The target is a bacterial DUF6984 domain-containing protein.

Target sequence: MPLRKPSPEELRFISFLIREASTKIASKWEDSLMVTSMDDAGLGSLLLYPSGKIVNDREFGRVMFEVEFKDADNVPVVASLNLDQHGELFELDIWKVNFDPLIRFPDV

Starting binder sequence: MVDVKEILEELRENFPDAYEDFVDAVEENYGSDSPEDAIYAVFEAHGLPVSEPQVRILLRALEEQ

Modelled complex:
Amino acid sequence: MPLRKPSPEELRFISFLIREASTKIASKWEDSLMVTSMDDAGLGSLLLYPSGKIVNDREFGRVMFEVEFKDADNVPVVASLNLDQHGELFELDIWKVNFDPLIRFPDV
Amino acid sequence: MVDVKEILEELRENFPDAYEDFVDAVEENYGSDSPEDAIYAVFEAHGLPVSEPQVRILLRALEEQ
Repeated sequence: MPLRKPSPEELRFISFLIREASTKIASKWEDSLMVTSMDDAGLGSLLLYPSGKIVNDREFGRVMFEVEFKDADNVPVVASLNLDQHGELFELDIWKVNFDPLIRFPDV
Repeated sequence: MVDVKEILEELRENFPDAYEDFVDAVEENYGSDSPEDAIYAVFEAHGLPVSEPQVRILLRALEEQ
């Protein structure tokens, strides 16, 4: 999947999660962040590239912050902001618990 | 804050066969080194792809019941 800039909605949600996590992330991620969608189905999950470039050989390290919200159809969604093995932004994992596509991110 | 009871209720309602297999798999692998692998296998067999963070939440949810 090609790299792209996050949408304004995606960026607002990622920023919200980082603020709530109270963990410090390198300050330049906002300027450089690129993403790829993890699927063609609109499930909402993203691979995160804080440097703006593809980085290979990354592995899941740990969950930085997780939150639950309700989608527009009132179905629960769990969002997890994950770091790689080096502590860098790695993944926004979106799990709508009925496995339907995400309708929208919440207003944050 | 994630409401794990709500999540389990949604899974049971929407995917009762997958839910039952998931509960059985965790029980069968109680005390094993990697109950997460059994959870992956159950959900994959039902066509419900789960990620590592999601599997951890599912396991935590049953342990809190």

All structures and binding effects described here come from computation, not from measurement.

## Round 1

The binder substitutions M1→R/P49→S/E52→Y reduce predicted binding. Positions 1 and 49 only graze the target before and after. The clearer change is in helix 4, where E52 lies against target F60 but the tyrosine finds no lasting partner. That loss may contribute, although the three effects cannot be separated. The starting design remains the parent sequence.

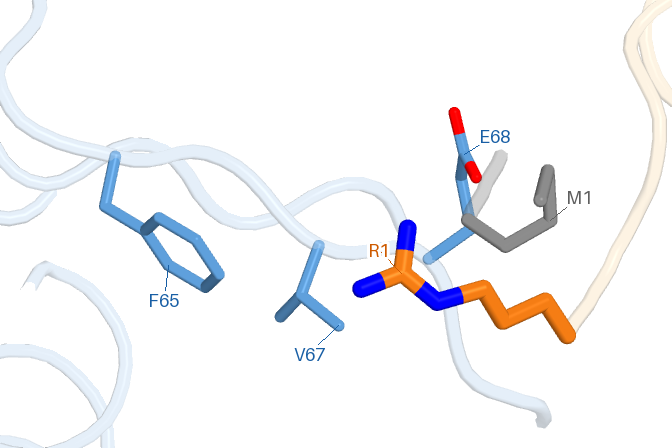
M1→R near target F65, V67 and E68, with the old binder overlaid on the new pose, the old side chain in gray, the new one in orange and target residues in blue. Only one of the repeated predictions is pictured each time, with dashes for its possible hydrogen bonds; only those that persist from model to model count as bonds in the text.

## Round 2

With P35→I/Q54→A/R60→Q, the design is expected to be a much weaker binder and is dropped. In helix 4, Q54 hydrogen-bonds to target D93 and rests against both it and W95, whereas alanine keeps only the W95 contact. Neutral glutamine at 60 gives up the salt bridge to target E66. Position 35 in helix 3 has no stable contact either way, so the lost polar interactions are the likelier cause.

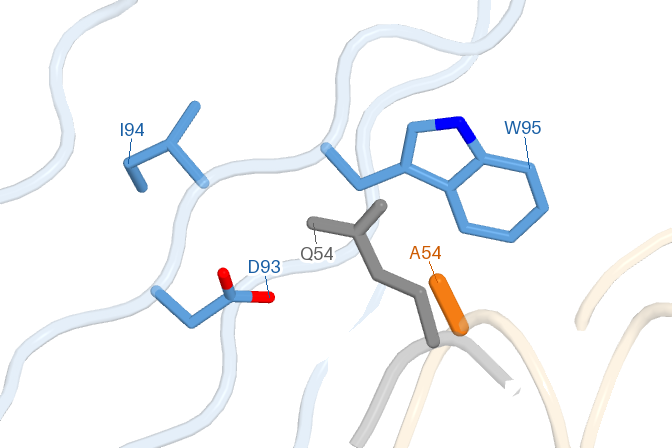
Q54→A beside target D93, I94 and W95.

## Round 3

The I7→V/E52→K/R60→M variant is predicted to bind far more weakly than the parent sequence. I7 in helix 1 sits on a hydrophobic patch formed by target V78, W95 and V97, and valine, one carbon smaller, no longer reaches V78. K52 keeps the contact with target F60, but M60 cannot pair with target E66. Either the looser packing or the missing charge could be responsible.

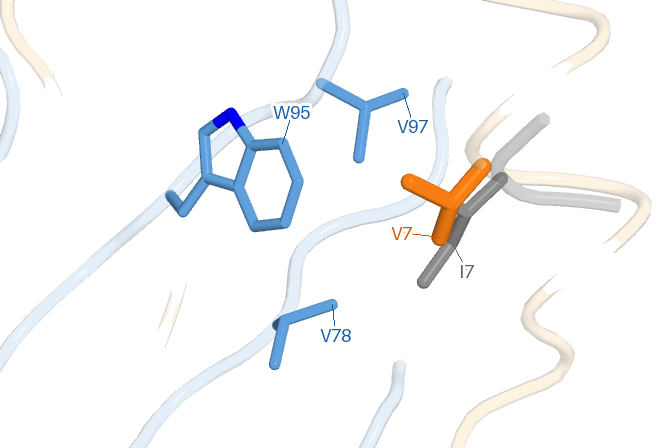
I7→V with target V78, W95 and V97.

## Round 4

For L11→V/L48→W/R60→H, predicted binding is greatly reduced. Shortening L11 in helix 1 nearly removes its contact with target W95, and H60 does not maintain the salt bridge. The loop tryptophan at 48 still meets target F99, but binder V50 loses that ring and Q54 loses its hydrogen bond to target D93. The disturbance thus appears to spread beyond the substituted positions.

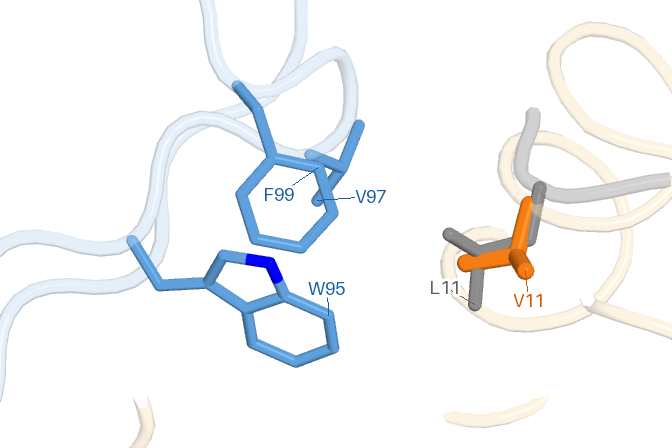
L11→V with target W95, V97 and F99.

## Round 5

The triple substitution F43→A/L58→A/R60→A is far inferior by the score. In the parent sequence, F43 in helix 3 contacts target F99, while L58 and R60 in helix 4 engage target W95 and E66. Alanine plausibly removes too much of this support at once, but the variant cannot be placed reliably on the target, so there are no new contacts to interpret.

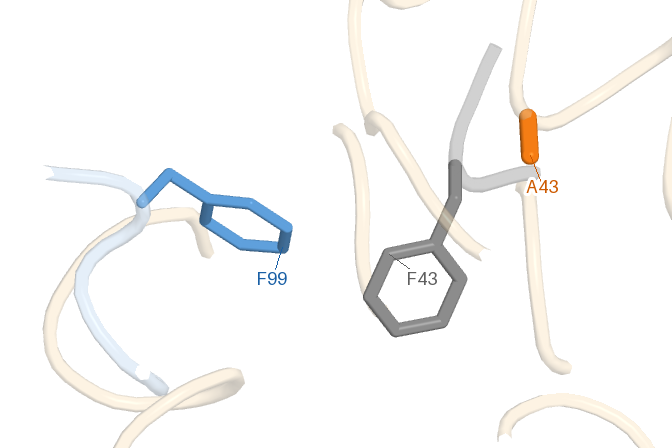
F43→A next to target F99.

## Round 6

On its own, S51→N is expected to give a weaker binder, so serine stays. Both side chains hydrogen-bond to target D93 from the loop before helix 4, and the contacts do not explain the difference.

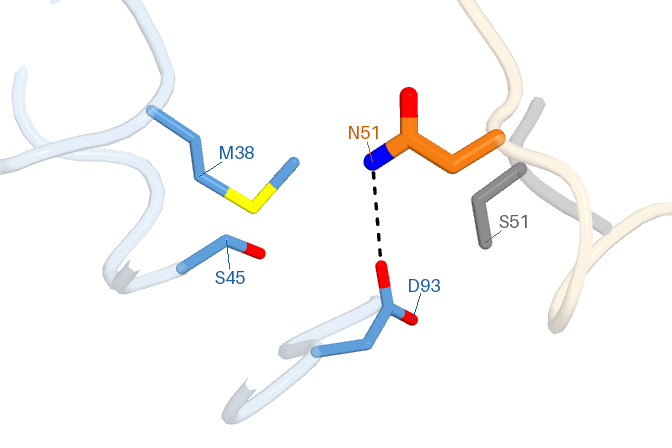
S51→N with target M38, S45 and D93.

## Round 7

I7→L sharply reduces predicted binding. Leucine retains target W95 and V97 but loses V78, just as valine does in round 3. Since leucine and isoleucine are isomers that differ in where they branch, this patch seems to select for shape as well as hydrophobicity.

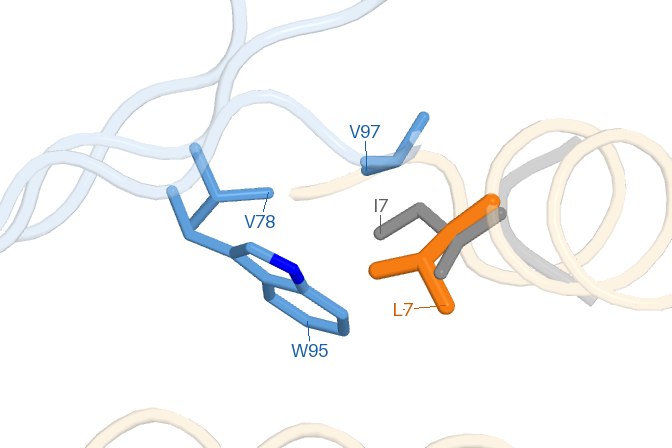
I7→L against target V78, W95 and V97.

## Round 8

The I7→M variant is predicted to bind more weakly, and isoleucine is retained. Methionine keeps the original partners and also reaches target P76 and V77, but the binder moves on the surface. Its V2 slides from target E66 and V78 to E68, F69 and K70, and its D3 loses a backbone hydrogen bond to target E68. Accommodating the longer side chain may cost more than the extra packing returns.

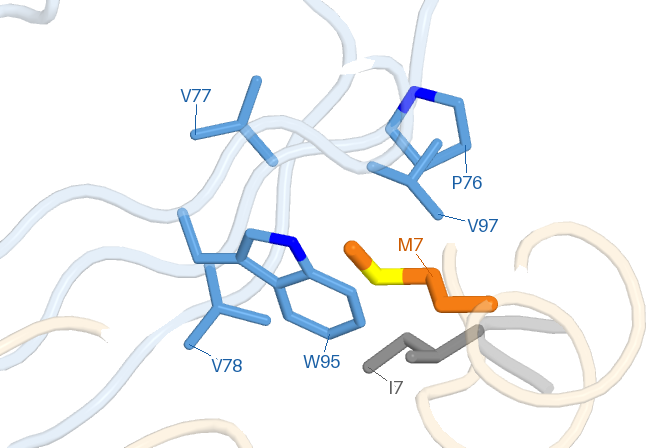
I7→M among target P76, V77, V78, W95 and V97.

## Round 9

With F15→A/P53→Y/I57→W, predicted binding is improved, and this design becomes the parent sequence. P53 in helix 4 only skims the target. Tyrosine there lies against target F60, V63, S80, N82 and D93 and hydrogen-bonds to E66 and S80. W57 preserves the contact with target W95 while adding a hydrogen bond to E66.

Both new aromatics combine a broad ring with a polar group, which should suit strands that display hydrophobic and polar residues side by side. Meanwhile, A15 gives up the loop's contacts with target N98 and F99, which binder N14 and L11 respectively pick up. The helix 4 pair is the likely source of the gain, but no substitution is isolated.

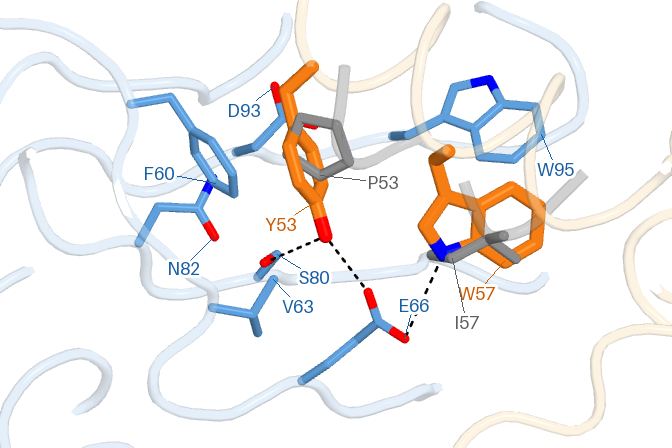
P53→Y/I57→W with target F60, V63, E66, S80, N82, D93 and W95.

## Round 10

I7→V/Y53→P/W57→I is expected to make a much weaker binder than the new parent sequence. Reverting 53 and 57 removes the tyrosine's broad footprint and the hydrogen bonds from both aromatics. This fits the reading of round 9, although V7 also loses target E68 and V78 and may share the responsibility.

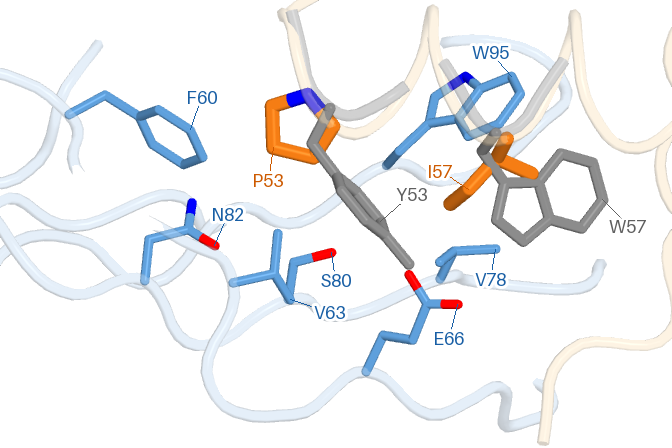
Y53→P/W57→I near target F60, E66, S80 and W95, with the old binder overlaid on the new pose.

## Round 11

The single substitution Q54→Y is far inferior by the score. Glutamine hydrogen-bonds to target D93 and the backbone of I94. Tyrosine packs more widely and bonds instead to the backbone of target V78 and D93, while binder S51 loses its own bond to D93. The original polar network is probably worth more than the added bulk.

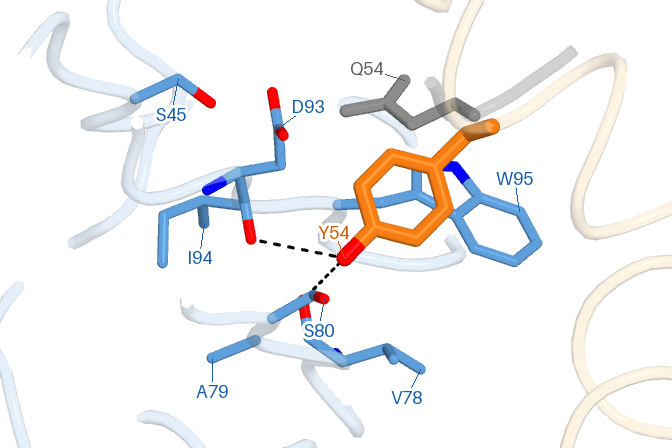
Q54→Y with target V78, D93, I94 and W95.

## Round 12

The N14→Y variant is predicted to bind more tightly and is carried forward as the parent sequence. This helix 1 position touches target N98 with either side chain, and binder E10 loses its contact with target V97. The larger ring may cover the target loop better, but no new partner accounts for the gain.

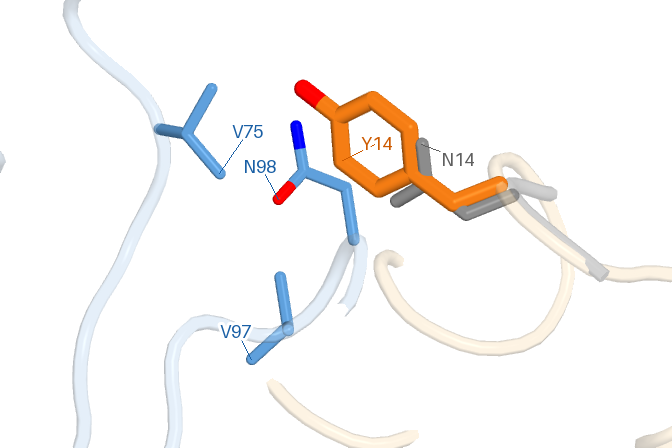
N14→Y beside target V75, V97 and N98.

## Round 13

After E10→A/L11→N/E64→K, predicted binding is reduced. L11 contacts both target W95 and F99. Asparagine keeps W95 and hydrogen-bonds to the backbone of target V97, but lets go of F99. A10 still touches target P76, and position 64 has no persistent contact, so the likeliest cost is placing an amide where leucine meets aromatic rings.

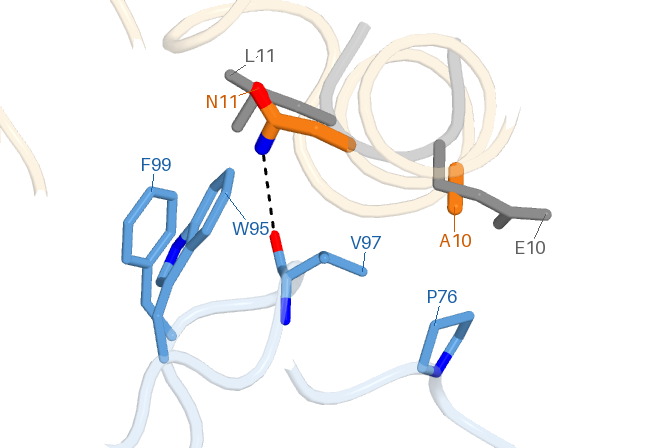
E10→A/L11→N with target P76, W95, V97 and F99.

## Round 14

L11→N alone is expected to yield a far weaker binder. The backbone hydrogen bond to target V97 forms again, but packing against both W95 and F99 disappears, suggesting that the bond is a poor exchange for hydrophobic contact. The accompanying substitutions in round 13 apparently soften the penalty, though how is unclear.

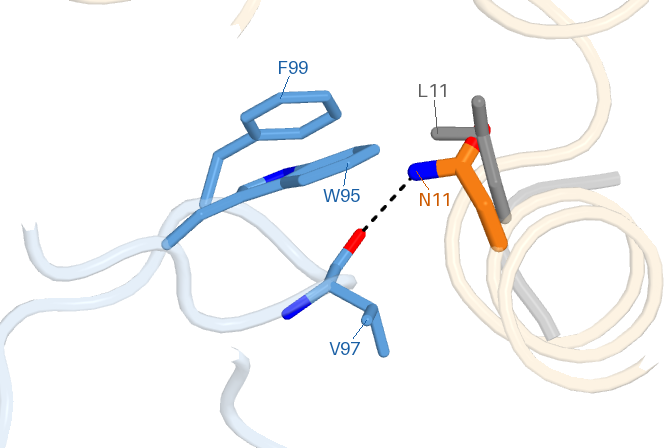
L11→N with target W95, V97 and F99.

## Round 15

The combination L11→N/A15→Y/W57→I is predicted to bind much more weakly. Y15 reaches target F99, but N11 trades the aromatic contacts for target V97, and I57 cannot hydrogen-bond to target E66. The binder also shifts, breaking the backbone bond between its D3 and target E68. Because L11→N is so costly alone, this says little about the other substitutions.

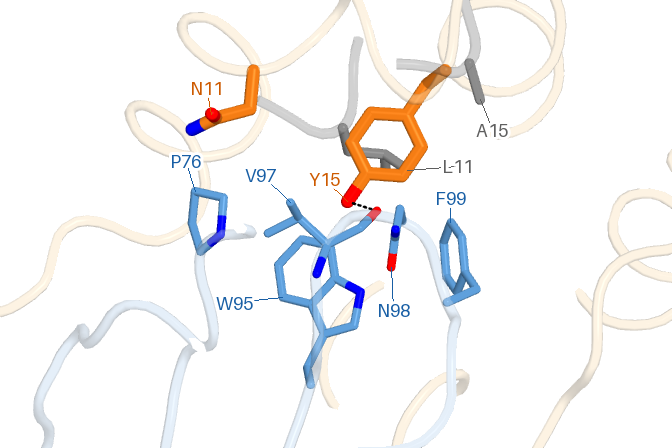
L11→N/A15→Y near target W95, V97, N98 and F99, with the old binder overlaid on the new pose.

## Round 16

M1→K/Y14→F/L48→V greatly reduces predicted binding. Position 1 remains peripheral, F14 still meets target N98, and V48 still meets target F99. The missing hydroxyl or the smaller side chain at 48 could matter, but the unchanged partners leave the drop unexplained.

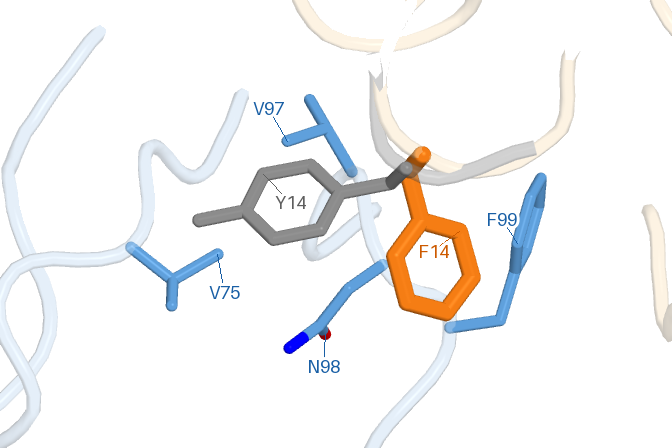
Y14→F with target V75, V97, N98 and F99.

## Round 17

By the score, P49→L/Q54→V/W57→N is far inferior to the parent sequence. L49 exchanges the proline's contacts with target L43 and F99 for D40. V54 still touches target W95 but cannot bond to D93 or I94, and N57 engages neither target E66 nor W95. These losses probably add up.

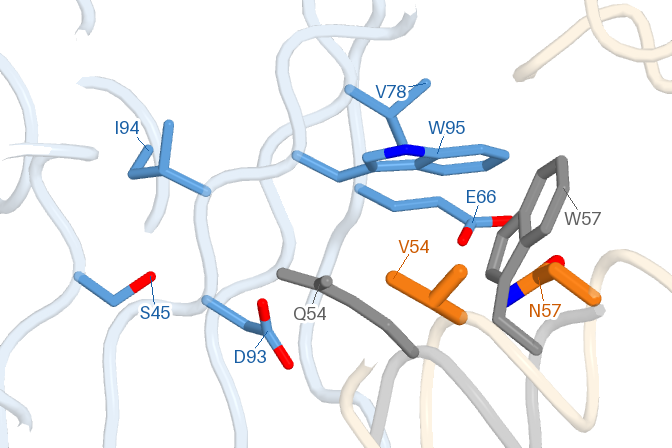
Q54→V/W57→N with target E66, D93, I94 and W95.

## Round 18

With D3→R/Y14→H/Q54→N, the design is predicted to bind far more weakly and is not kept. R3 adds a salt bridge to target E68 and H14 stays against target N98, but N54 loses the bonds to target D93 and I94. Asparagine carries the same amide as glutamine on a shorter stem, so reach may be the problem, although it is not tested alone.

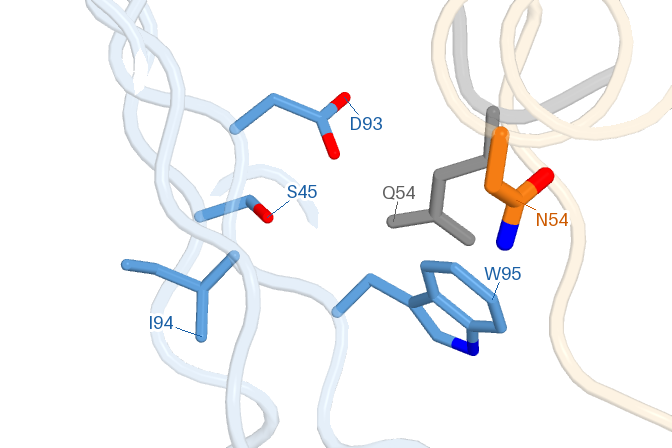
Q54→N with target S45, D93, I94 and W95.

## The final design

The best design is the one from round 12, carrying N14→Y/F15→A/P53→Y/I57→W relative to the start. It is predicted to bind much more tightly than the starting design, and its interface is modelled with confidence.

Final binder sequence: MVDVKEILEELREYAPDAYEDFVDAVEENYGSDSPEDAIYAVFEAHGLPVSEYQVRWLLRALEEQ

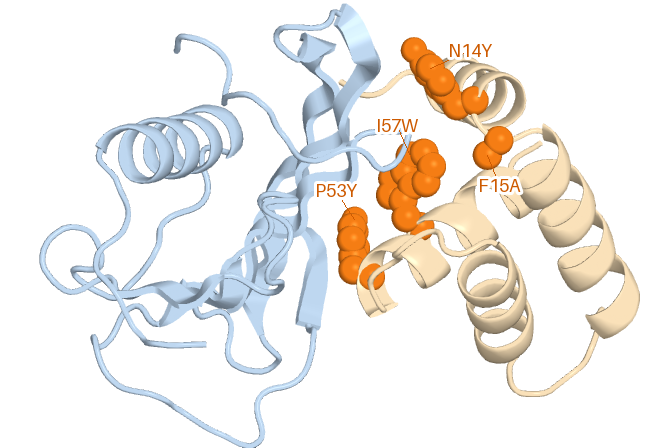
The final complex, with the target in pale blue, the binder in pale orange and the side chains that differ from the start as orange spheres.

## What this target wants from a binder

Along helix 4, the predictions favor aromatics that can also hydrogen-bond: Y53 against the target surface around F60, E66 and S80, and W57 spanning target E66 and W95. Between them, position 54 is best left as glutamine, engaging target D93 alongside binder S51. Every variant lacking R60 fares poorly, but each carries other substitutions, and its salt bridge is absent from the final interface.

Around target W95 and F99, the predictions favor closely fitted hydrophobic side chains. These are isoleucine at binder position 7 and leucine at 11, with further contacts from F43, L48, P49, V50 and L58. At position 14, beside target N98, tyrosine is preferred to asparagine.

The predictions argue against reshaping I7, replacing L11 with a polar amide, or disturbing the hydrogen bonds around target D93. Even when such substitutions create new contacts, predicted binding falls.